Client: The site I want to bind on bovine gamma-glutamylaminecyclotransferase mixes aromatic rings with acidic and basic side chains. How does a nanobody cover the oily parts without stranding the charges?

The target sequence is MPGPECKWSTTETGAPCGTDDSSGRLAPVFVYGTLKTGQPNHRVLLDGAHGRAAFRGRAHTLEPYPLVIAGEHNIPRLLNLPGRGHRVFGEVYEVDERMLRFLDEFESCPDMYQRTRLHVALEGVRGPLECFVYTTATYPPEWVHLPYLDDYDSQGKHGLRYNPRENR

The starting nanobody is QVQLQESGGGLVQAGGSLRLSCAASERISSFIAIGWYRQAPGKEREFVATIFRWGRTFYADSVKGRFTISRDNAKNTVYLQMNSLKPEDTAVYYCAAEGLEGGIYERYWGQGTQVTVSS

Predicted complex (target, then binder):
Amino acid sequence: MPGPECKWSTTETGAPCGTDDSSGRLAPVFVYGTLKTGQPNHRVLLDGAHGRAAFRGRAHTLEPYPLVIAGEHNIPRLLNLPGRGHRVFGEVYEVDERMLRFLDEFESCPDMYQRTRLHVALEGVRGPLECFVYTTATYPPEWVHLPYLDDYDSQGKHGLRYNPRENR
Amino acid sequence: QVQLQESGGGLVQAGGSLRLSCAASERISSFIAIGWYRQAPGKEREFVATIFRWGRTFYADSVKGRFTISRDNAKNTVYLQMNSLKPEDTAVYYCAAEGLEGGIYERYWGQGTQVTVSS
Repeated sequence: MPGPECKWSTTETGAPCGTDDSSGRLAPVFVYGTLKTGQPNHRVLLDGAHGRAAFRGRAHTLEPYPLVIAGEHNIPRLLNLPGRGHRVFGEVYEVDERMLRFLDEFESCPDMYQRTRLHVALEGVRGPLECFVYTTATYPPEWVHLPYLDDYDSQGKHGLRYNPRENR
Repeated sequence: QVQLQESGGGLVQAGGSLRLSCAASERISSFIAIGWYRQAPGKEREFVATIFRWGRTFYADSVKGRFTISRDNAKNTVYLQMNSLKPEDTAVYYCAAEGLEGGIYERYWGQGTQVTVSS
């Protein structure tokens, strides 16, 4: 049974549960993979049925992370192993509560990513910005030996395209 | 291919109730979400309600407190209970399922069912 949302919002807003319109409060989310502009799932952020997402700008992680293409569908994975790999380039979106809950479901299907936090350098903004991010915390050990990317492109030089189910 | 079939639409007086059903050709637990959208003549299709795989629900502000989305996994069906209906609820109601095909987001639509609320 989910707990009250006050635990989440009191650390960021100071407001009690149920006192404000959820559409009036936005959270920064850093995306580095298929949700970025020009990538296969970007339209998920554009669909008003999922809630609101507003582009804030281009960014990169302050710490290095391994960004790999892994699994049977060749999906970009940000491994939760800070200090290795590259400072990863991506985009920051300000999302409302409904979009954030949709992304939790979208990224958790089927239990592949966990929502956590990291700091980014946002283009045109001084100082670090803490953002939500979906990382892979549990992964096969061999993934740490895959090539590390600093900027994902589904049509990039890695040559690993989405692998449709019918081609397995 | 995913197929969705809506039923339960019809004509009802203001203040009345209807229950819409959406039967899916695949197990509904395999989708990220299944929900309802509606389109009135001359207007864009708009979100009504959704139920996520893990049970969380969301509603458009215009229907909160009046509509309830639910599901029956054994019958492979999602329901929209519509109470306290208003003339402005008149629309074609579409079922939509959302999932991933090879890591790519896809949305599937039913054919729609007409709901008409008379004053």

Consultant: We can compare mutants in turn with the best design so far, the current lead. Every structure and binding outcome here is computed, not measured. Numbering runs sequentially along each chain rather than by an antibody scheme, and all edits are to the binder.

Client: In CDR3, G103 makes a backbone hydrogen bond to target N41. True or false: with G103V, the binder is predicted to bind less well than the start.

Consultant: False; predicted binding is about the same, so G103 stays. Valine keeps the bond and meets target I75 and Y162, but the pose shifts and binder F58 leaves target R98, perhaps cancelling the gain.

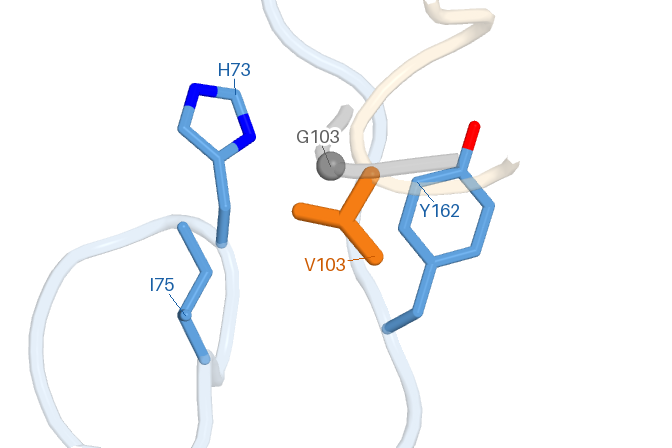
G103V, with the old residue gray, the new one orange, and target H73, I75 and Y162 blue. In every panel, a dashed line is a polar contact in that particular model; the text goes by what most predictions agree on, which may be fewer bonds.

Client: E101 in CDR3 has no steady target contact. Is E101Q a poorer binder than the current lead?

Consultant: Yes, it is predicted to be poorer. Glutamine finds no partner either. The cost may be indirect: the binder moves, losing the contact of its I104 with target Y162 and the hydrogen bond from its Y105 to target H50.

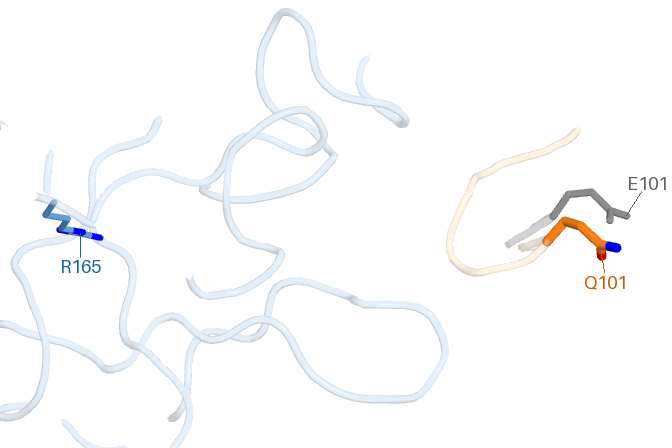
E101Q near target R165.

Client: R56 in CDR2 lies against target R101, positive beside positive. Should R56S be considered a downgrade?

Consultant: No, it is modelled as a lateral move. Serine replaces the like-charge pairing with a hydrogen bond to target R101, but that repulsion apparently costs little.

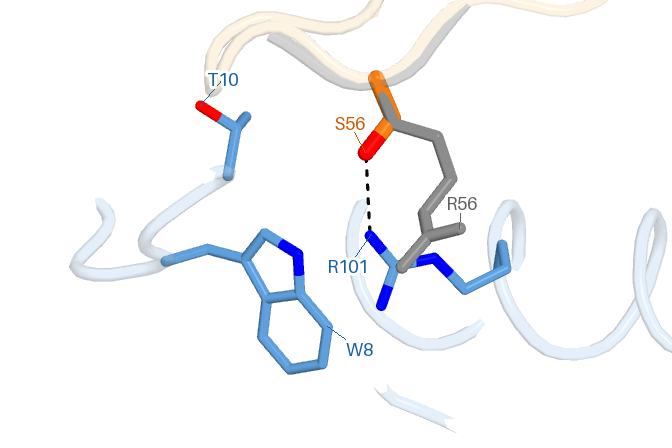
R56S, old binder overlaid on the new pose, with target W8, T10 and R101.

Client: Back at the unpartnered E101, sort E101W into stronger, weaker or no change.

Consultant: No change is predicted. The pose shifts, and tryptophan also lacks a steady contact. The contacts don't clearly explain why it is tolerated when glutamine is not.

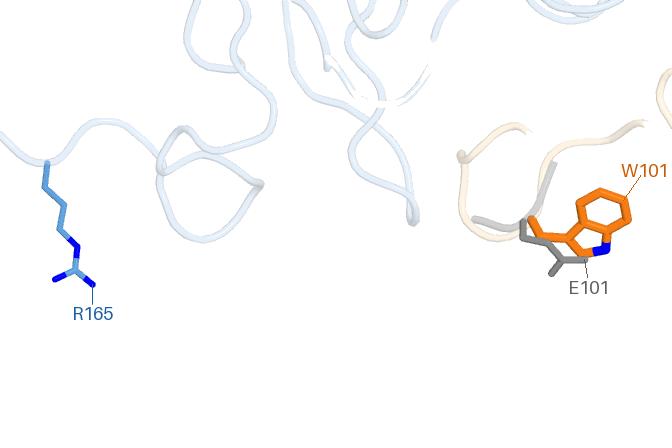
E101W near target R165.

Client: G102 in CDR3 only grazes target H73, Y162 and N163. What would you expect from G102L?

Consultant: Expect weaker binding. Leucine rests against target H73, P164 and R165, but binder Y105 loses its backbone hydrogen bond to target R43. Making room for leucine may displace the loop.

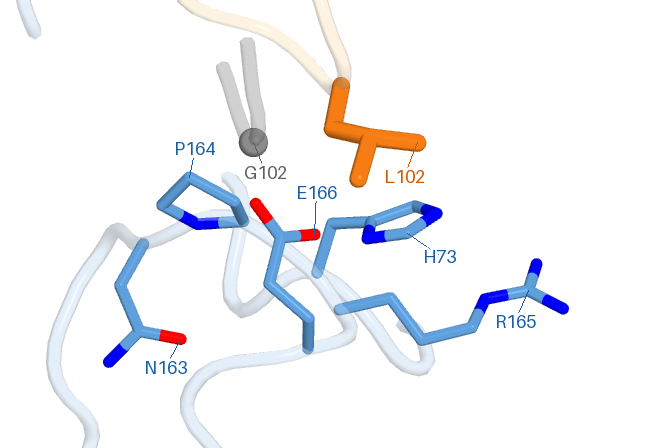
G102L among target H73, N163, P164, R165 and E166.

Client: R107 in CDR3 forms a salt bridge with target D47 and a hydrogen bond with target H50. True or false: R107Q weakens predicted binding.

Consultant: True, it is predicted to bind less well. Glutamine hydrogen-bonds to target R43 and D47 in a shifted pose, but a neutral amide probably cannot replace the charge pair.

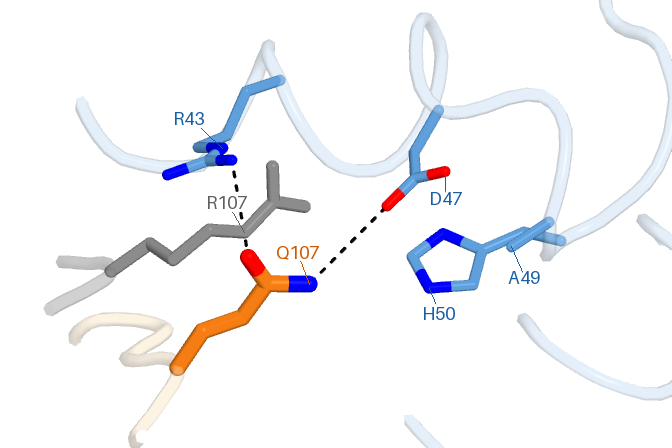
R107Q with target R43, D47, A49 and H50.

Client: Its neighbor E106 has a salt bridge to target R43. Is E106M a poorer binder?

Consultant: No, it is predicted to be slightly better, and becomes the current lead. Methionine only brushes target R43, but the binder resettles, with its I104 against target P40 and P164 and its W54 hydrogen-bonded to target E105. Those gains may outweigh the lost bridge.

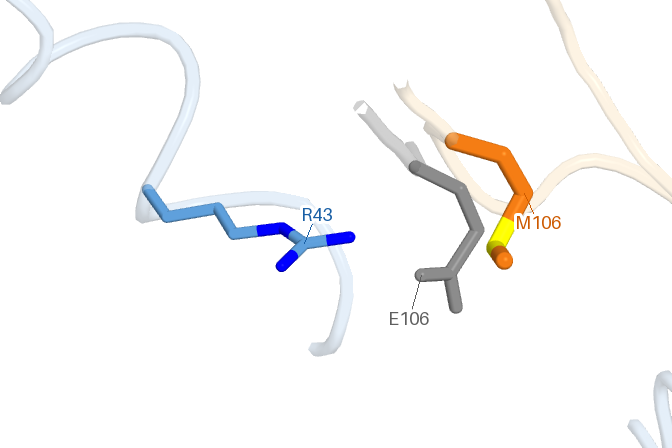
E106M beside target R43.

Client: That W54, in CDR2, also leans on target E105. Is W54S a downgrade?

Consultant: No, a predicted upgrade, and it joins E106M in the current lead. Serine keeps a hydrogen bond to target E105, and the pose adjusts so that binder Y105 meets target R43. A small hydroxyl side chain likely suits the carboxylate better than a bulky ring.

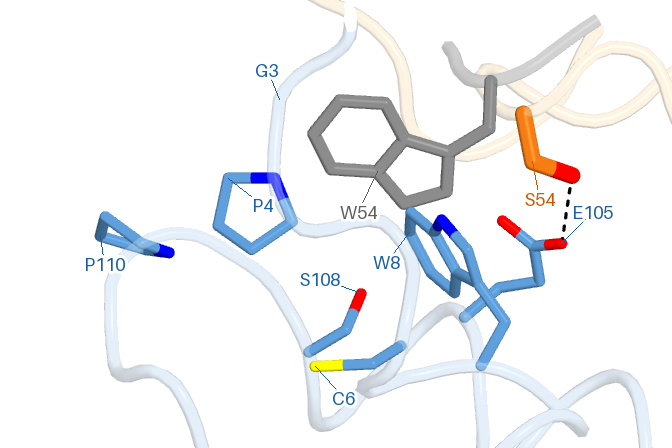
W54S with target residues including W8, E105, S108 and P110.

Client: E98 in CDR3 hydrogen-bonds to target H50 and touches target F102. Is E98Y stronger, weaker or unchanged?

Consultant: Unchanged in the prediction, so it is not kept. Tyrosine lies against target A49, H50 and F102, but the hydrogen bond goes and binder L100 leaves target F106, plausibly an even trade.

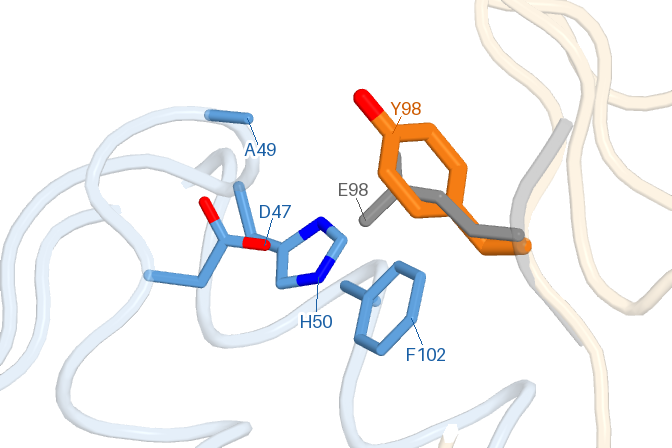
E98Y with target D47, A49, H50 and F102.

Client: What would you expect from E98T, at that same spot by target H50 and F102?

Consultant: Expect far weaker binding. No reliable placement of the binder emerges, so there are no contacts to read. A short, branched side chain may fail to reach target F102, or may distort the loop.

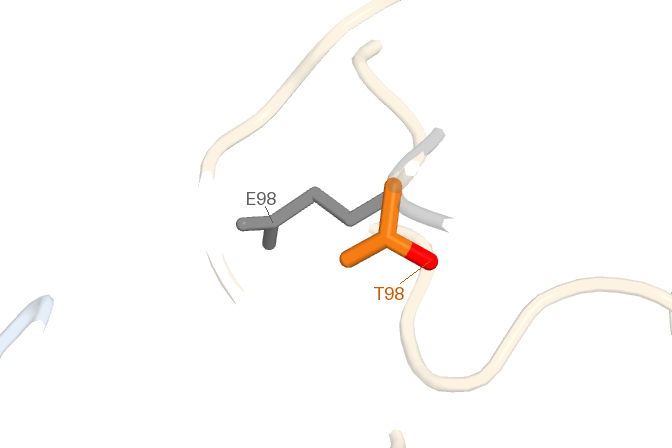
E98T, old binder overlaid on the new pose, with no target residue near enough to draw.

Client: Binder R56 still sits against target R101. True or false: with R56N, predicted binding falls below that of the current lead.

Consultant: False; it is predicted to bind about as well, and R56 stays. Asparagine merely skims target E105. Again, relieving the like-charge pairing seems to matter little.

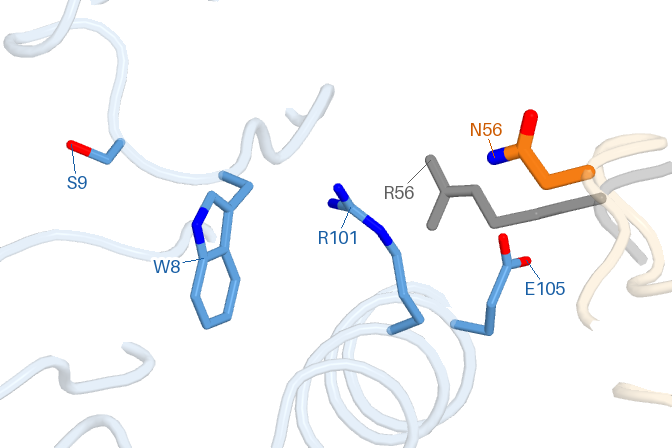
R56N with target W8, S9, R101 and E105.

Client: Binder G102 now has a backbone hydrogen bond to target N163. Is G102W a poorer binder?

Consultant: No, it is modelled as equivalent, and is not kept. The bond survives and the ring reaches target R168. Unlike leucine in the earlier lead, tryptophan seems to fit without moving the binder.

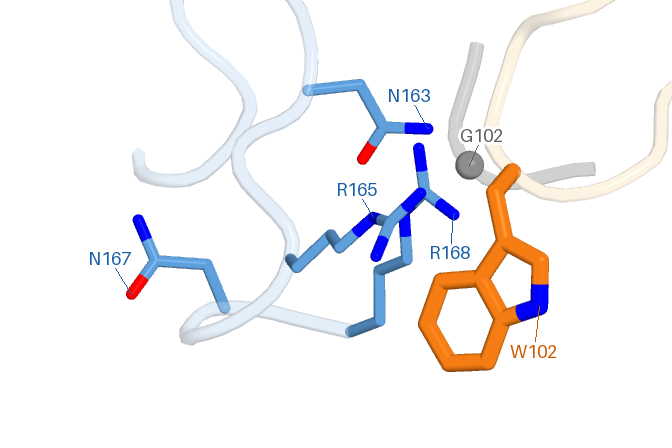
G102W with target N163, R165, N167 and R168.

Client: Binder R107 retains its salt bridge to target D47. Should R107Y count as a downgrade?

Consultant: Yes, a predicted downgrade. Tyrosine offers target D47 only a hydrogen bond, and new salt bridges elsewhere don't compensate. As with glutamine, the missing positive charge is the likely cause.

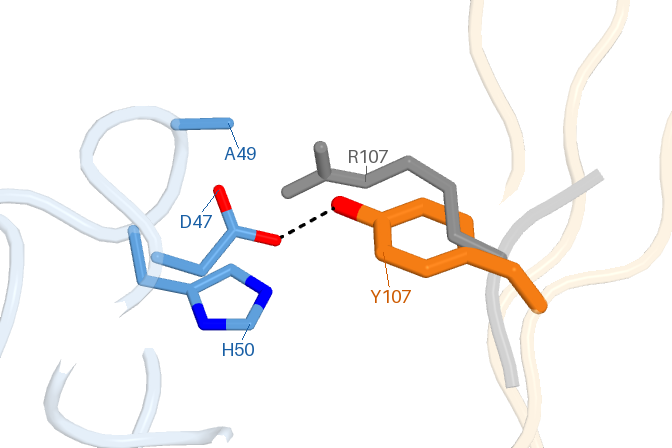
R107Y with target D47, A49 and H50.

Client: I32 in CDR1 nestles against target E105 and F106. Which bin takes I32Y: stronger, weaker or no change?

Consultant: Weaker, by a large predicted margin, with no dependable binding geometry. Tyrosine is probably too large for the space isoleucine fills.

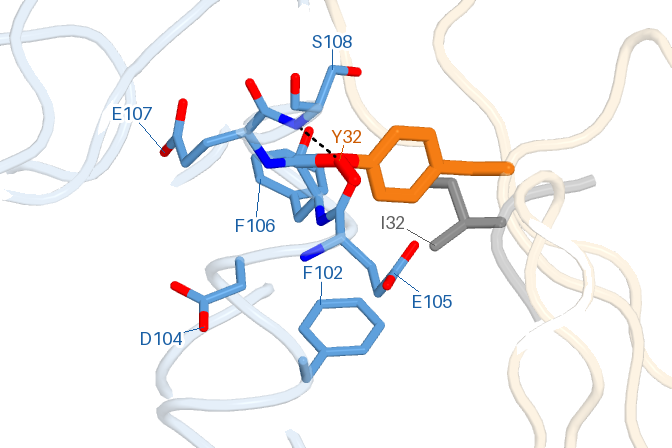
I32Y with target residues including F102, E105 and F106.

Client: F52 in CDR2 rests on target F102 and E105. What would you expect from F52K?

Consultant: Expect much weaker binding; the modelled complex becomes uncertain. Lysine could in principle pair with target E105, but covering target F102 likely calls for a ring rather than a charge.

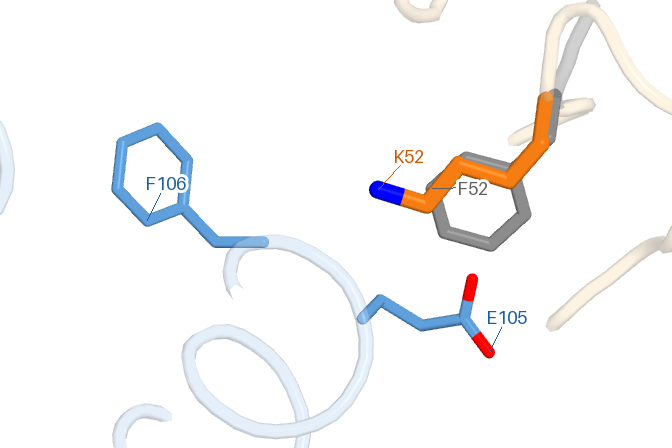
F52K, old binder overlaid on the new pose, with target E105 and F106.

Client: Binder S54 hydrogen-bonds to target E105. True or false: S54Y lowers predicted binding.

Consultant: True, it is predicted to bind less well. Tyrosine touches target E105 without the hydrogen bond. Taken with tryptophan, this suggests a preference for a small polar residue.

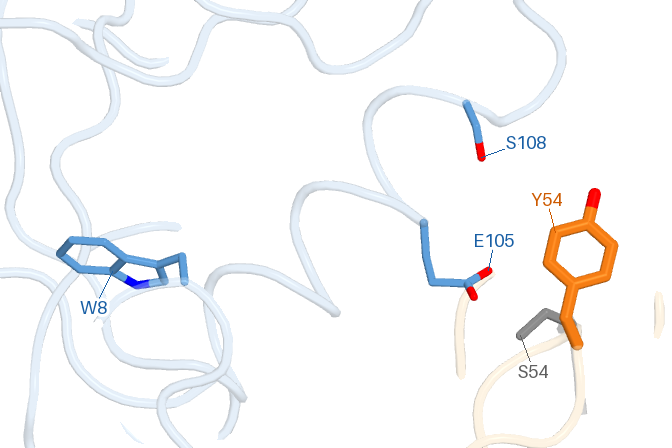
S54Y with target W8, E105 and S108.

Client: Return to binder F52, on target F102 and E105. Is F52Y a poorer binder?

Consultant: No, an equivalent one by prediction, so F52 stays. Tyrosine preserves those contacts, which supports the idea that the ring is what counts.

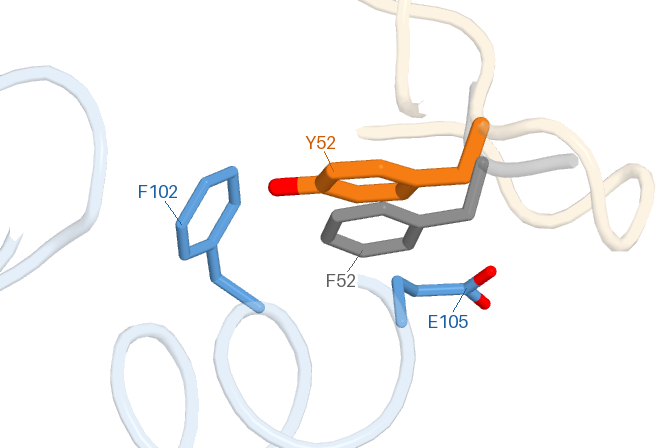
F52Y with target F102 and E105.

Client: Binder E98 still bonds to target H50 and touches target F102. Would E98H be a downgrade?

Consultant: No, a large predicted upgrade, and it enters the current lead. Histidine stays on target F102 without the bond to H50, while binder Y105 gains packing and a hydrogen bond with target D47. A compact ring may fit where threonine is too short and tyrosine too bulky to help, while removing a negative charge near target D47.

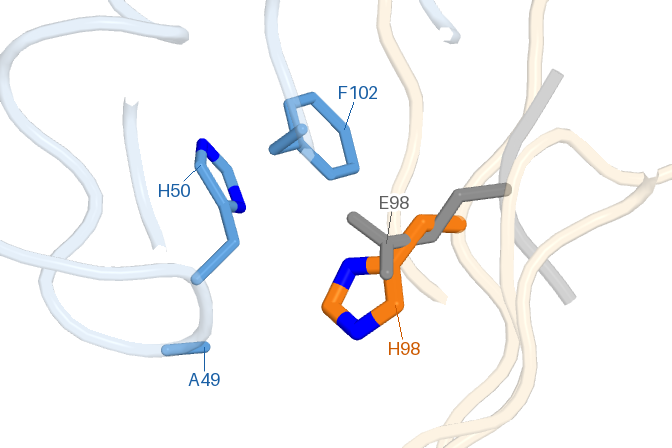
E98H with target A49, H50 and F102.

Client: Y105 in CDR3 touches target R43, V44, D47, H50 and F102, hydrogen-bonding to D47 and H50 and, through its backbone, to target N41. Sort Y105L: stronger, weaker or no change?

Consultant: Far weaker in the prediction, with no trustworthy pose. Leucine lacks both the ring and the hydroxyl, so it probably cannot satisfy this partly oily, partly polar pocket.

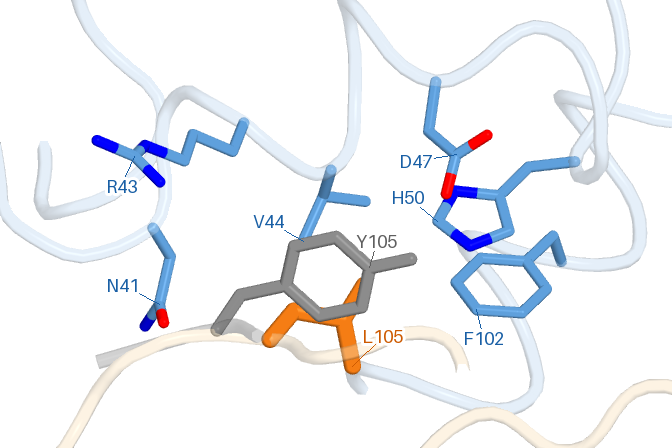
Y105L with target N41, R43, V44, D47, H50 and F102.

Client: Which design ranks highest overall?

Consultant: The one carrying E106M, W54S and E98H, which has a confidently modelled interface and is predicted to bind far better than the start.

Its sequence is QVQLQESGGGLVQAGGSLRLSCAASERISSFIAIGWYRQAPGKEREFVATIFRSGRTFYADSVKGRFTISRDNAKNTVYLQMNSLKPEDTAVYYCAAHGLEGGIYMRYWGQGTQVTVSS

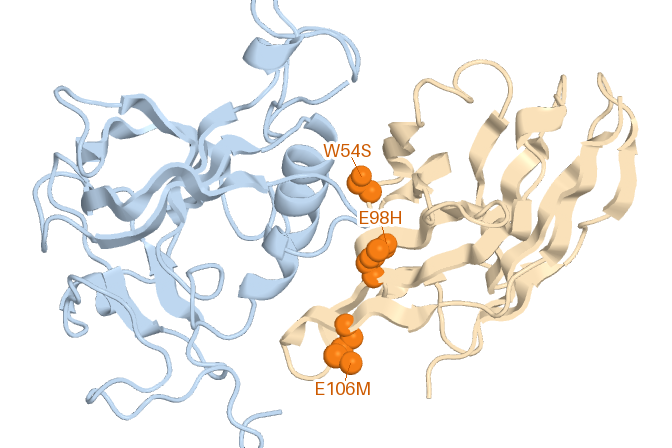
The final complex, target pale blue and binder pale orange, with side chains that differ from the start as orange spheres.

Client: So what does this target want from a binder?

Consultant: The predictions favor well-fitted cover for target F102 and F106: isoleucine at binder position 32, phenylalanine or tyrosine at 52, and histidine at 98. Around these, they favor a small hydrogen-bond donor at 54 for target E105, tyrosine at 105 for the pocket by target D47 and H50, and arginine at 107 to pair with target D47. The CDR3 backbone adds hydrogen bonds to target N41, Y162 and N163.

Binder positions 56 and 103 tolerate the substitutions tried, 106 does slightly better with methionine than with its salt bridge, and 101 and 102 give mixed results. The predictions disfavor tyrosine at 32, lysine at 52, large rings at 54, threonine at 98, leucine at 105 and neutral replacements at 107.